The binder covers a patch of strands and loops, edged by a short stretch of helix, on a peptidase C1A papain C-terminal domain-containing protein from Meloidogyne incognita. Structures and binding changes alike are computed from predicted interfaces, not measured. The binder is a nanobody, and both chains are numbered sequentially.

Target: MALTSVGTLGGEANIKSQLENGPVSAAFVVYEDFNAYTDGVYRHVTGKVKGGHAVVIVGYGTATCNGEKVPFWIIRNSWGPKWGKGGFFYIRRGKDECNIETRGIAYATPKI

Starting nanobody: EVQLVESGGGLVQAGGSLRLSCVASGITLSKRVLAWYRQPPGNERDWVATIYSGGTEYADSVKGRFTVSRDNAKNTLYLQMNSLEPEDTATYYCWDLQKDIWGQGTLVTVSS

At the outset, the nanobody's V33, Y52 and L97 lie against nonpolar target residues, among them V58 and I74. Its K31 and E57 form salt bridges with target E20 and R76. Each variant is built on the current lead and compared with it.

## Variant 1: S53Q and Q98T

Q: Is the S53Q, Q98T variant predicted to bind more tightly than the starting design?

A: Yes, and it becomes the current lead. In CDR2, Q53 keeps serine's hydrogen bond to the target's E20 backbone. In CDR3, the shorter T98 gives up a hydrogen bond to the target's Y60 backbone and only grazes I74. These contacts do not explain the gain, and neither mutation can be credited alone.

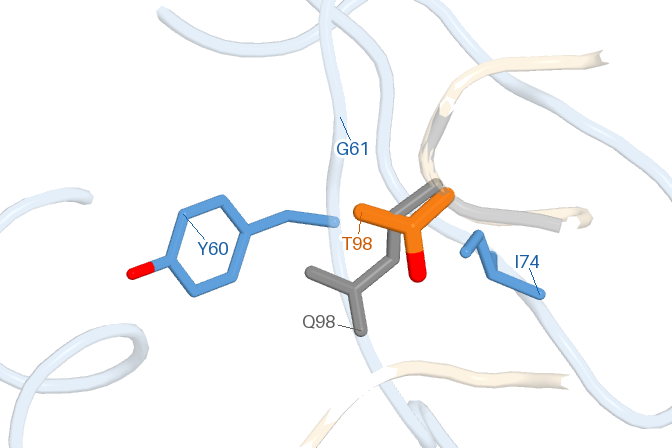
Q98T beside target Y60, G61 and I74, with the old side chain gray, the new one orange and target residues blue. Only one of the repeated predictions is pictured each time, with dashes for its possible hydrogen bonds; a bond that most other predictions lack is treated as absent in the text.

## Variant 2: Y52F and D100N

Q: Do Y52F and D100N reduce predicted binding?

A: Yes, they reduce it. F52 in CDR2 still rests on target V58 and adds P23, but neutral N100 in CDR3 loses aspartate's salt bridge to target K85 and its packing on Y90. The missing charge is a plausible cause, though the tyrosine hydroxyl disappears too.

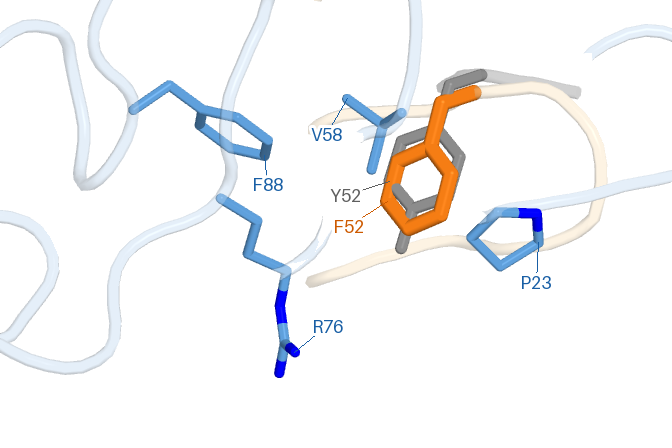
Y52F with target P23, V58, R76 and F88.

## Variant 3: V33Q and Y52V

Q: Should we worry that V33Q and Y52V might spoil binding?

A: Yes, predicted binding worsens sharply, and no reliable bound structure emerges. V33 in CDR1 had covered target V58 and I74, while Y52 also leaned on V58. A polar amide and a missing ring could each undermine that nonpolar contact.

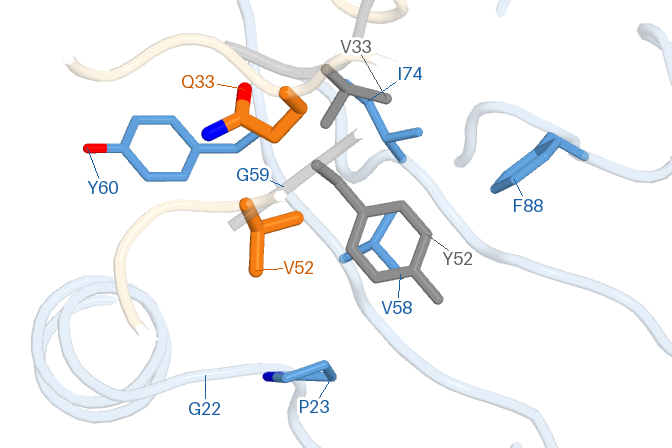
V33Q and Y52V near target P23, V58, I74 and F88.

## Variant 4: T50P and L97V

Q: Does the T50P, L97V variant gain or lose affinity?

A: Neither; predicted affinity is about the same, so the lead stays. P50 in CDR2 draws back from target F88. V97 in CDR3 loses target I74 but keeps F88 and the backbone hydrogen bond to Y90. Small packing gains elsewhere may compensate.

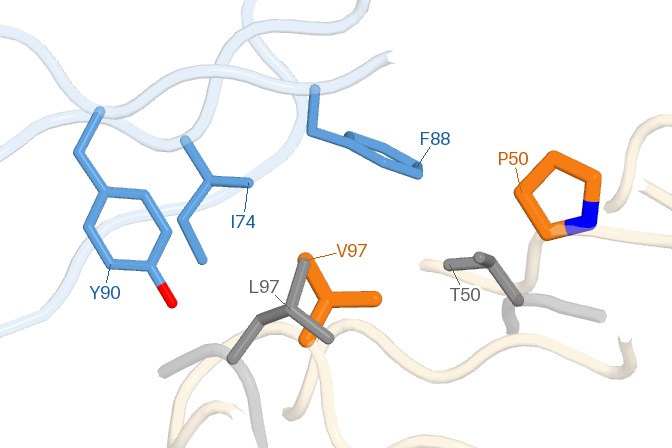
T50P and L97V with target I74, F88 and Y90.

## Variant 5: L97Q

Q: Where does L97Q belong: stronger binder, weaker binder or no change?

A: A much weaker binder in the prediction, with no dependable placement on the target. Leucine had nestled against target I74 and F88. Since valine was tolerated in variant 4, the likely trouble is putting a polar amide against these greasy side chains.

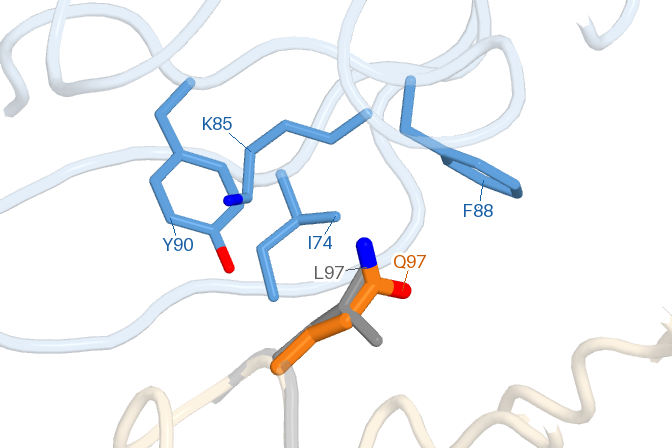
L97Q among target I74, K85, F88 and Y90.

## Variant 6: Y52T and E57D

Q: With Y52T and E57D, is the nanobody a better or a worse binder?

A: Far worse, by prediction, and the binding pose becomes uncertain. Both CDR2 side chains shrink: one loses the ring that met target V58, and the other shortens the acid that paired with target R76. This variant alone cannot separate the two.

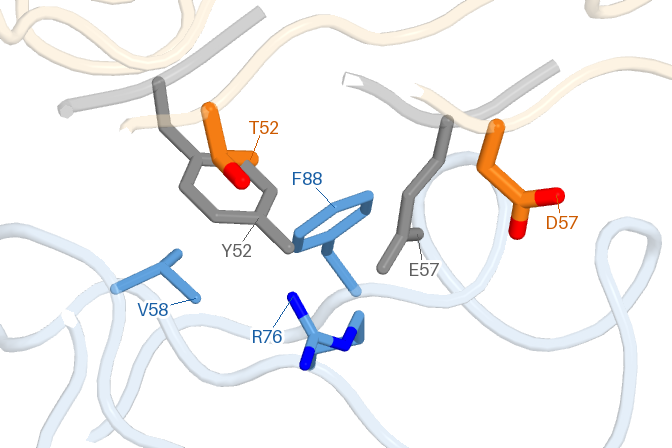
Y52T and E57D with target V58, R76 and F88.

## Variant 7: G54S and E57D

Q: Does the G54S, E57D variant bind more tightly than the current lead?

A: Yes, it is predicted to, and both mutations carry forward. S54 in CDR2 touches target N21, where glycine had no steady contact, and D57 keeps the salt bridge to target R76. The gain comes despite the nanobody's K31 losing its bridge to target E20. Aspartate's acceptability here points to Y52T as the likelier problem in variant 6.

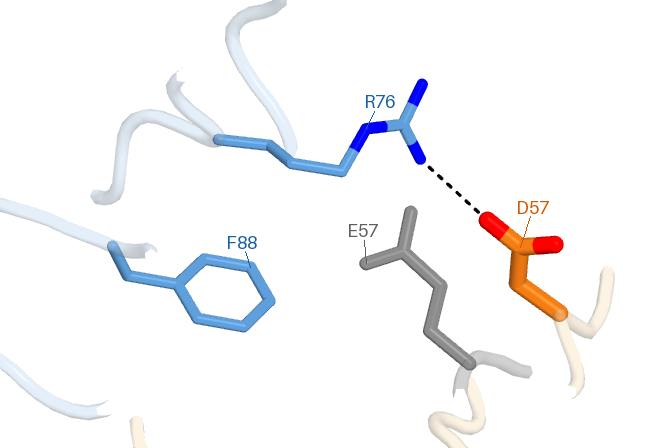
E57D with target R76 and F88.

## Variant 8: T50V and T98F

Q: Do T50V and T98F reduce binding?

A: Yes, predicted binding falls steeply, leaving no trustworthy pose. T50 had only brushed target F88, and T98 the area around target Y60 and I74. Both lose a hydroxyl, and the large ring at 98 may not fit, but the cause is unresolved.

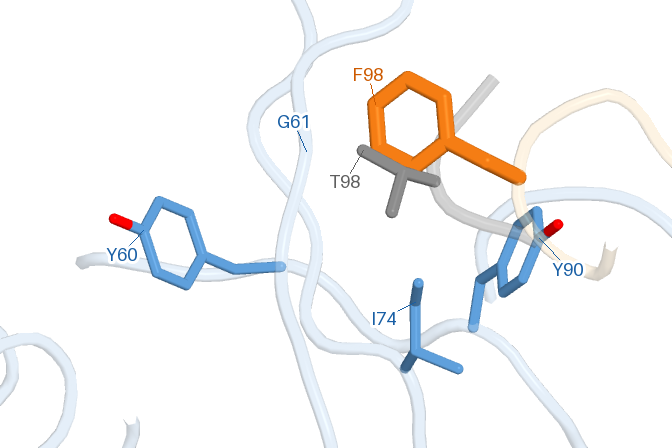
T98F near target Y60, G61, I74 and Y90.

## Variant 9: V33T and W95Y

Q: Is there reason to fear V33T and W95Y?

A: Yes, binding is predicted to be far worse, and the model finds no convincing complex. Threonine brings a hydroxyl to the nonpolar contact with target V58 and I74. In CDR3, tyrosine replaces the broader ring that lay along target K85. Either could be responsible.

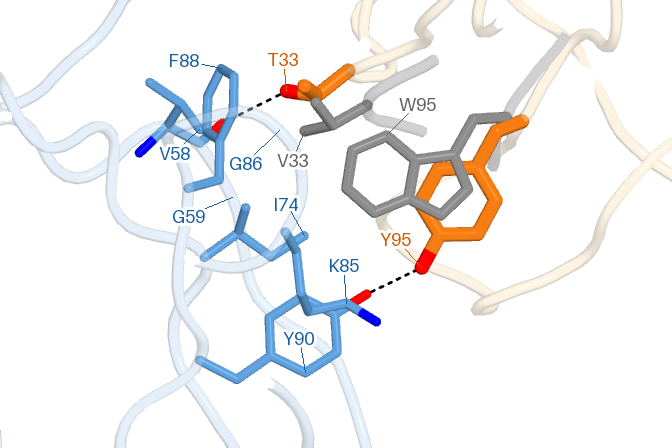
V33T and W95Y with target V58, I74, K85 and F88.

## Variant 10: S54L and T98S

Q: Is affinity gained or lost with S54L and T98S?

A: Much predicted affinity is lost. Yet L54 still meets target N21, and S98 even adds a hydrogen bond to the target's Y60 backbone. The nanobody's Y52 slips off target P23, but the contacts hardly explain so large a drop.

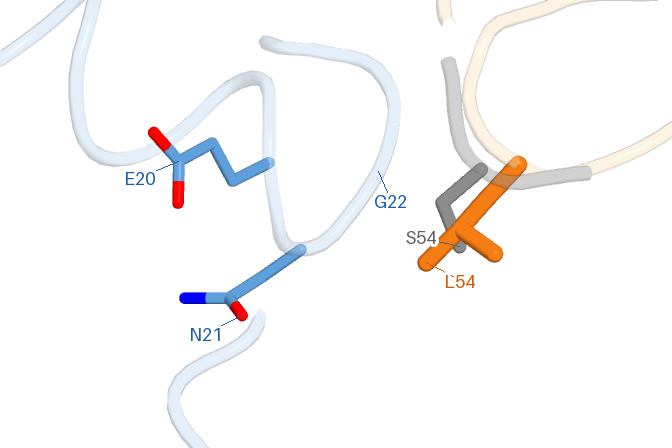
S54L beside target E20, N21 and G22.

## Variant 11: K99G

Q: Is K99G a stronger binder, a weaker one or unchanged?

A: A stronger binder in the model, and it becomes the current lead. Neither residue at this CDR3 position makes steady contact with the target, so the effect is presumably indirect. Glycine may let the loop settle more comfortably, or shedding a positive charge may help.

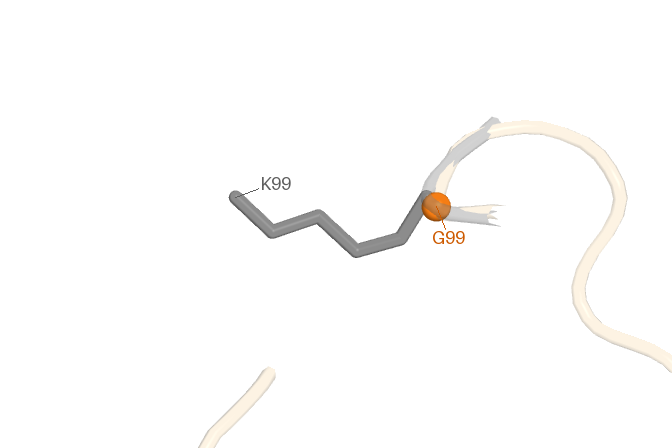
K99G, with no target residue close enough to be drawn.

## Variant 12: T98L

Q: How does the T98L variant fare against the current lead?

A: Much worse in the prediction, with no credible pose. Threonine had only skimmed target Y60, G61, F72 and I74. Together with the phenylalanine variant, this suggests that bulky nonpolar groups suit this spot poorly, although the original long, polar glutamine could be accommodated.

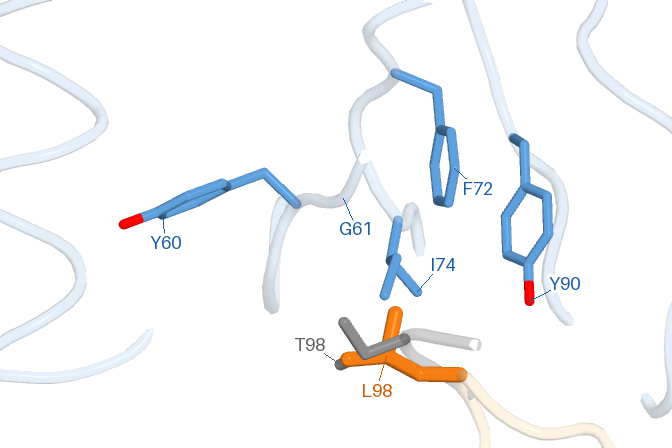
T98L near target Y60, G61, F72, I74 and Y90.

## Variant 13: S54A

Q: Does S54A tighten binding?

A: No, predicted binding is essentially unchanged, and serine stays. Alanine touches target N21 just as serine does, so the hydroxyl seems dispensable.

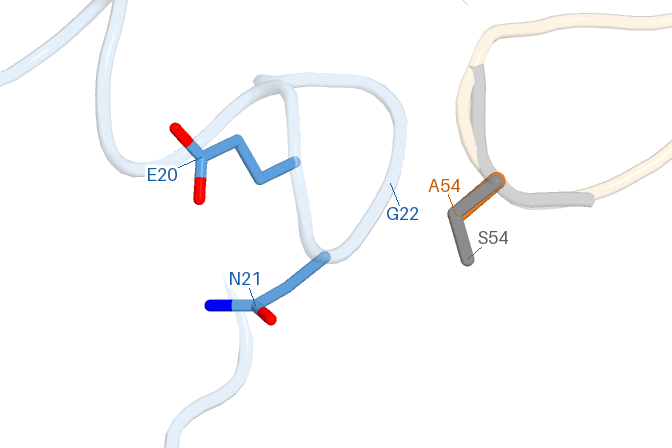
S54A beside target E20, N21 and G22.

## Variant 14: S54T

Q: Does S54T weaken binding?

A: No, predicted binding holds, and the lead is unchanged. Threonine keeps the contact with target N21 and adds a hydrogen bond to the target's E20 backbone. That bond brings no evident benefit, perhaps because water serves as an equally good partner.

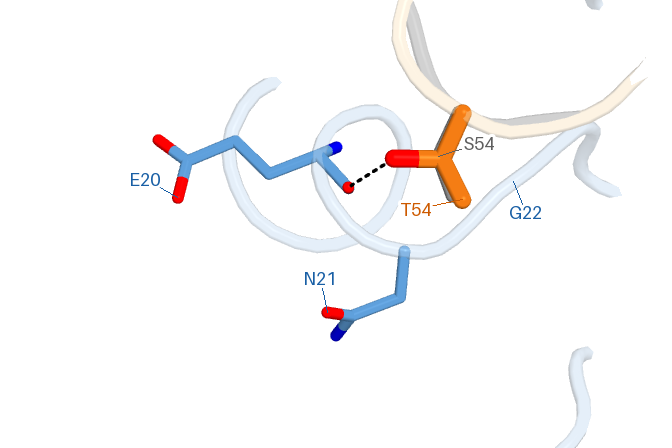
S54T with target E20, N21 and G22.

## Variant 15: D57T

Q: Should D57T concern us?

A: Yes, binding is predicted to worsen greatly. Neutral threonine scarcely reaches target R76, and the salt bridge is gone. Since glutamate and aspartate both make that bridge, negative charge appears to matter more than exact length.

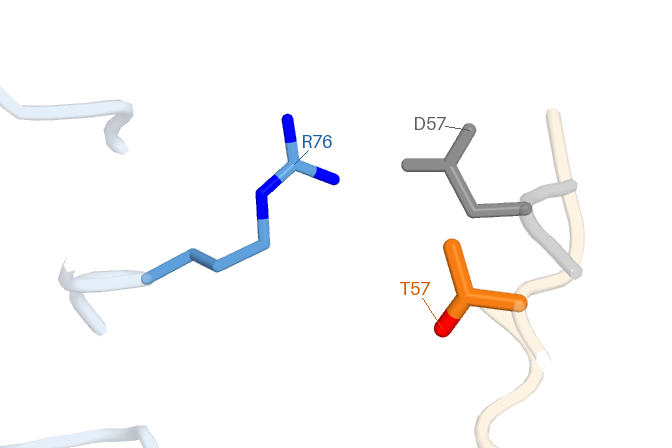
D57T facing target R76.

## Variant 16: T50L

Q: Does T50L gain or lose affinity?

A: It loses a great deal of predicted affinity. Leucine packs against target F88 more closely than threonine, and the nanobody's S54 gains hydrogen bonds to the target backbone. However, its Y52 loses both target V58 and a hydrogen bond to R76, and its framework D46 loses a salt bridge to target K82. The extra bulk probably shifts the binder off better contacts.

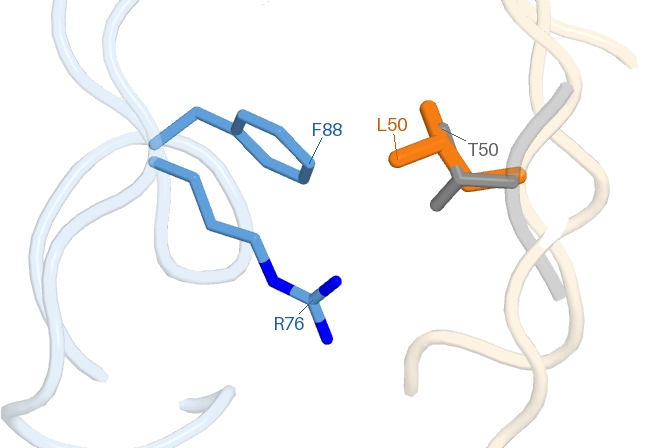
T50L with target R76 and F88.

## Variant 17: S54K

Q: How should we classify S54K: stronger, weaker or no change?

A: No real change is predicted, so serine is retained. Lysine contacts target N21 as serine does and makes no salt bridge with nearby target E20. Its tolerance suggests that size at 54 does not explain variant 10.

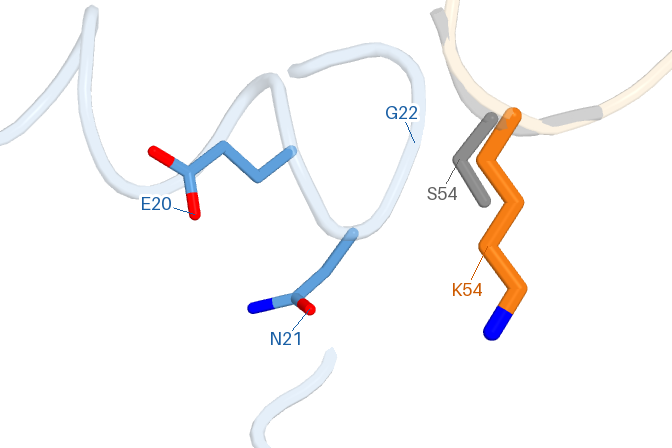
S54K beside target E20, N21 and G22.

## What the target wants

The best design is variant 11, carrying S53Q, G54S, E57D, Q98T and K99G. It has a confidently modelled interface and is predicted to bind far better than the start.

Final nanobody: EVQLVESGGGLVQAGGSLRLSCVASGITLSKRVLAWYRQPPGNERDWVATIYQSGTDYADSVKGRFTVSRDNAKNTLYLQMNSLEPEDTATYYCWDLTGDIWGQGTLVTVSS

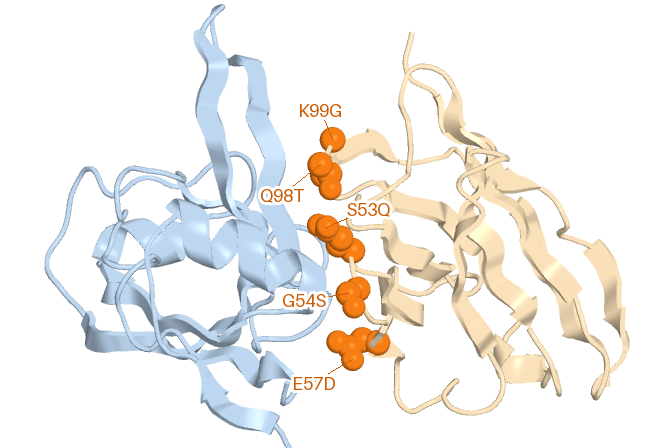
The final complex, with the target pale blue, the binder pale orange and side chains that differ from the start as orange spheres.

The predictions favor nonpolar cover for target V58, I74 and F88, supplied by the nanobody's V33, Y52 and L97, with W95 lying against target K85 and F88. They also favor acids opposite the target's basic residues: D57 for R76 and probably D100 for K85, while D46 pairs with K82. The evidence is cleanest at 57 and 97, since 33, 52, 95 and 100 change only in paired mutations.

Elsewhere on the binder, the predictions favor a compact residue at 50, threonine at 98 and glycine at 99, while 54 accepts serine, alanine, threonine or lysine. They argue against polar groups at 97 and probably 33, losing the ring at 52, neutralizing 57, and adding nonpolar bulk at 50 or 98.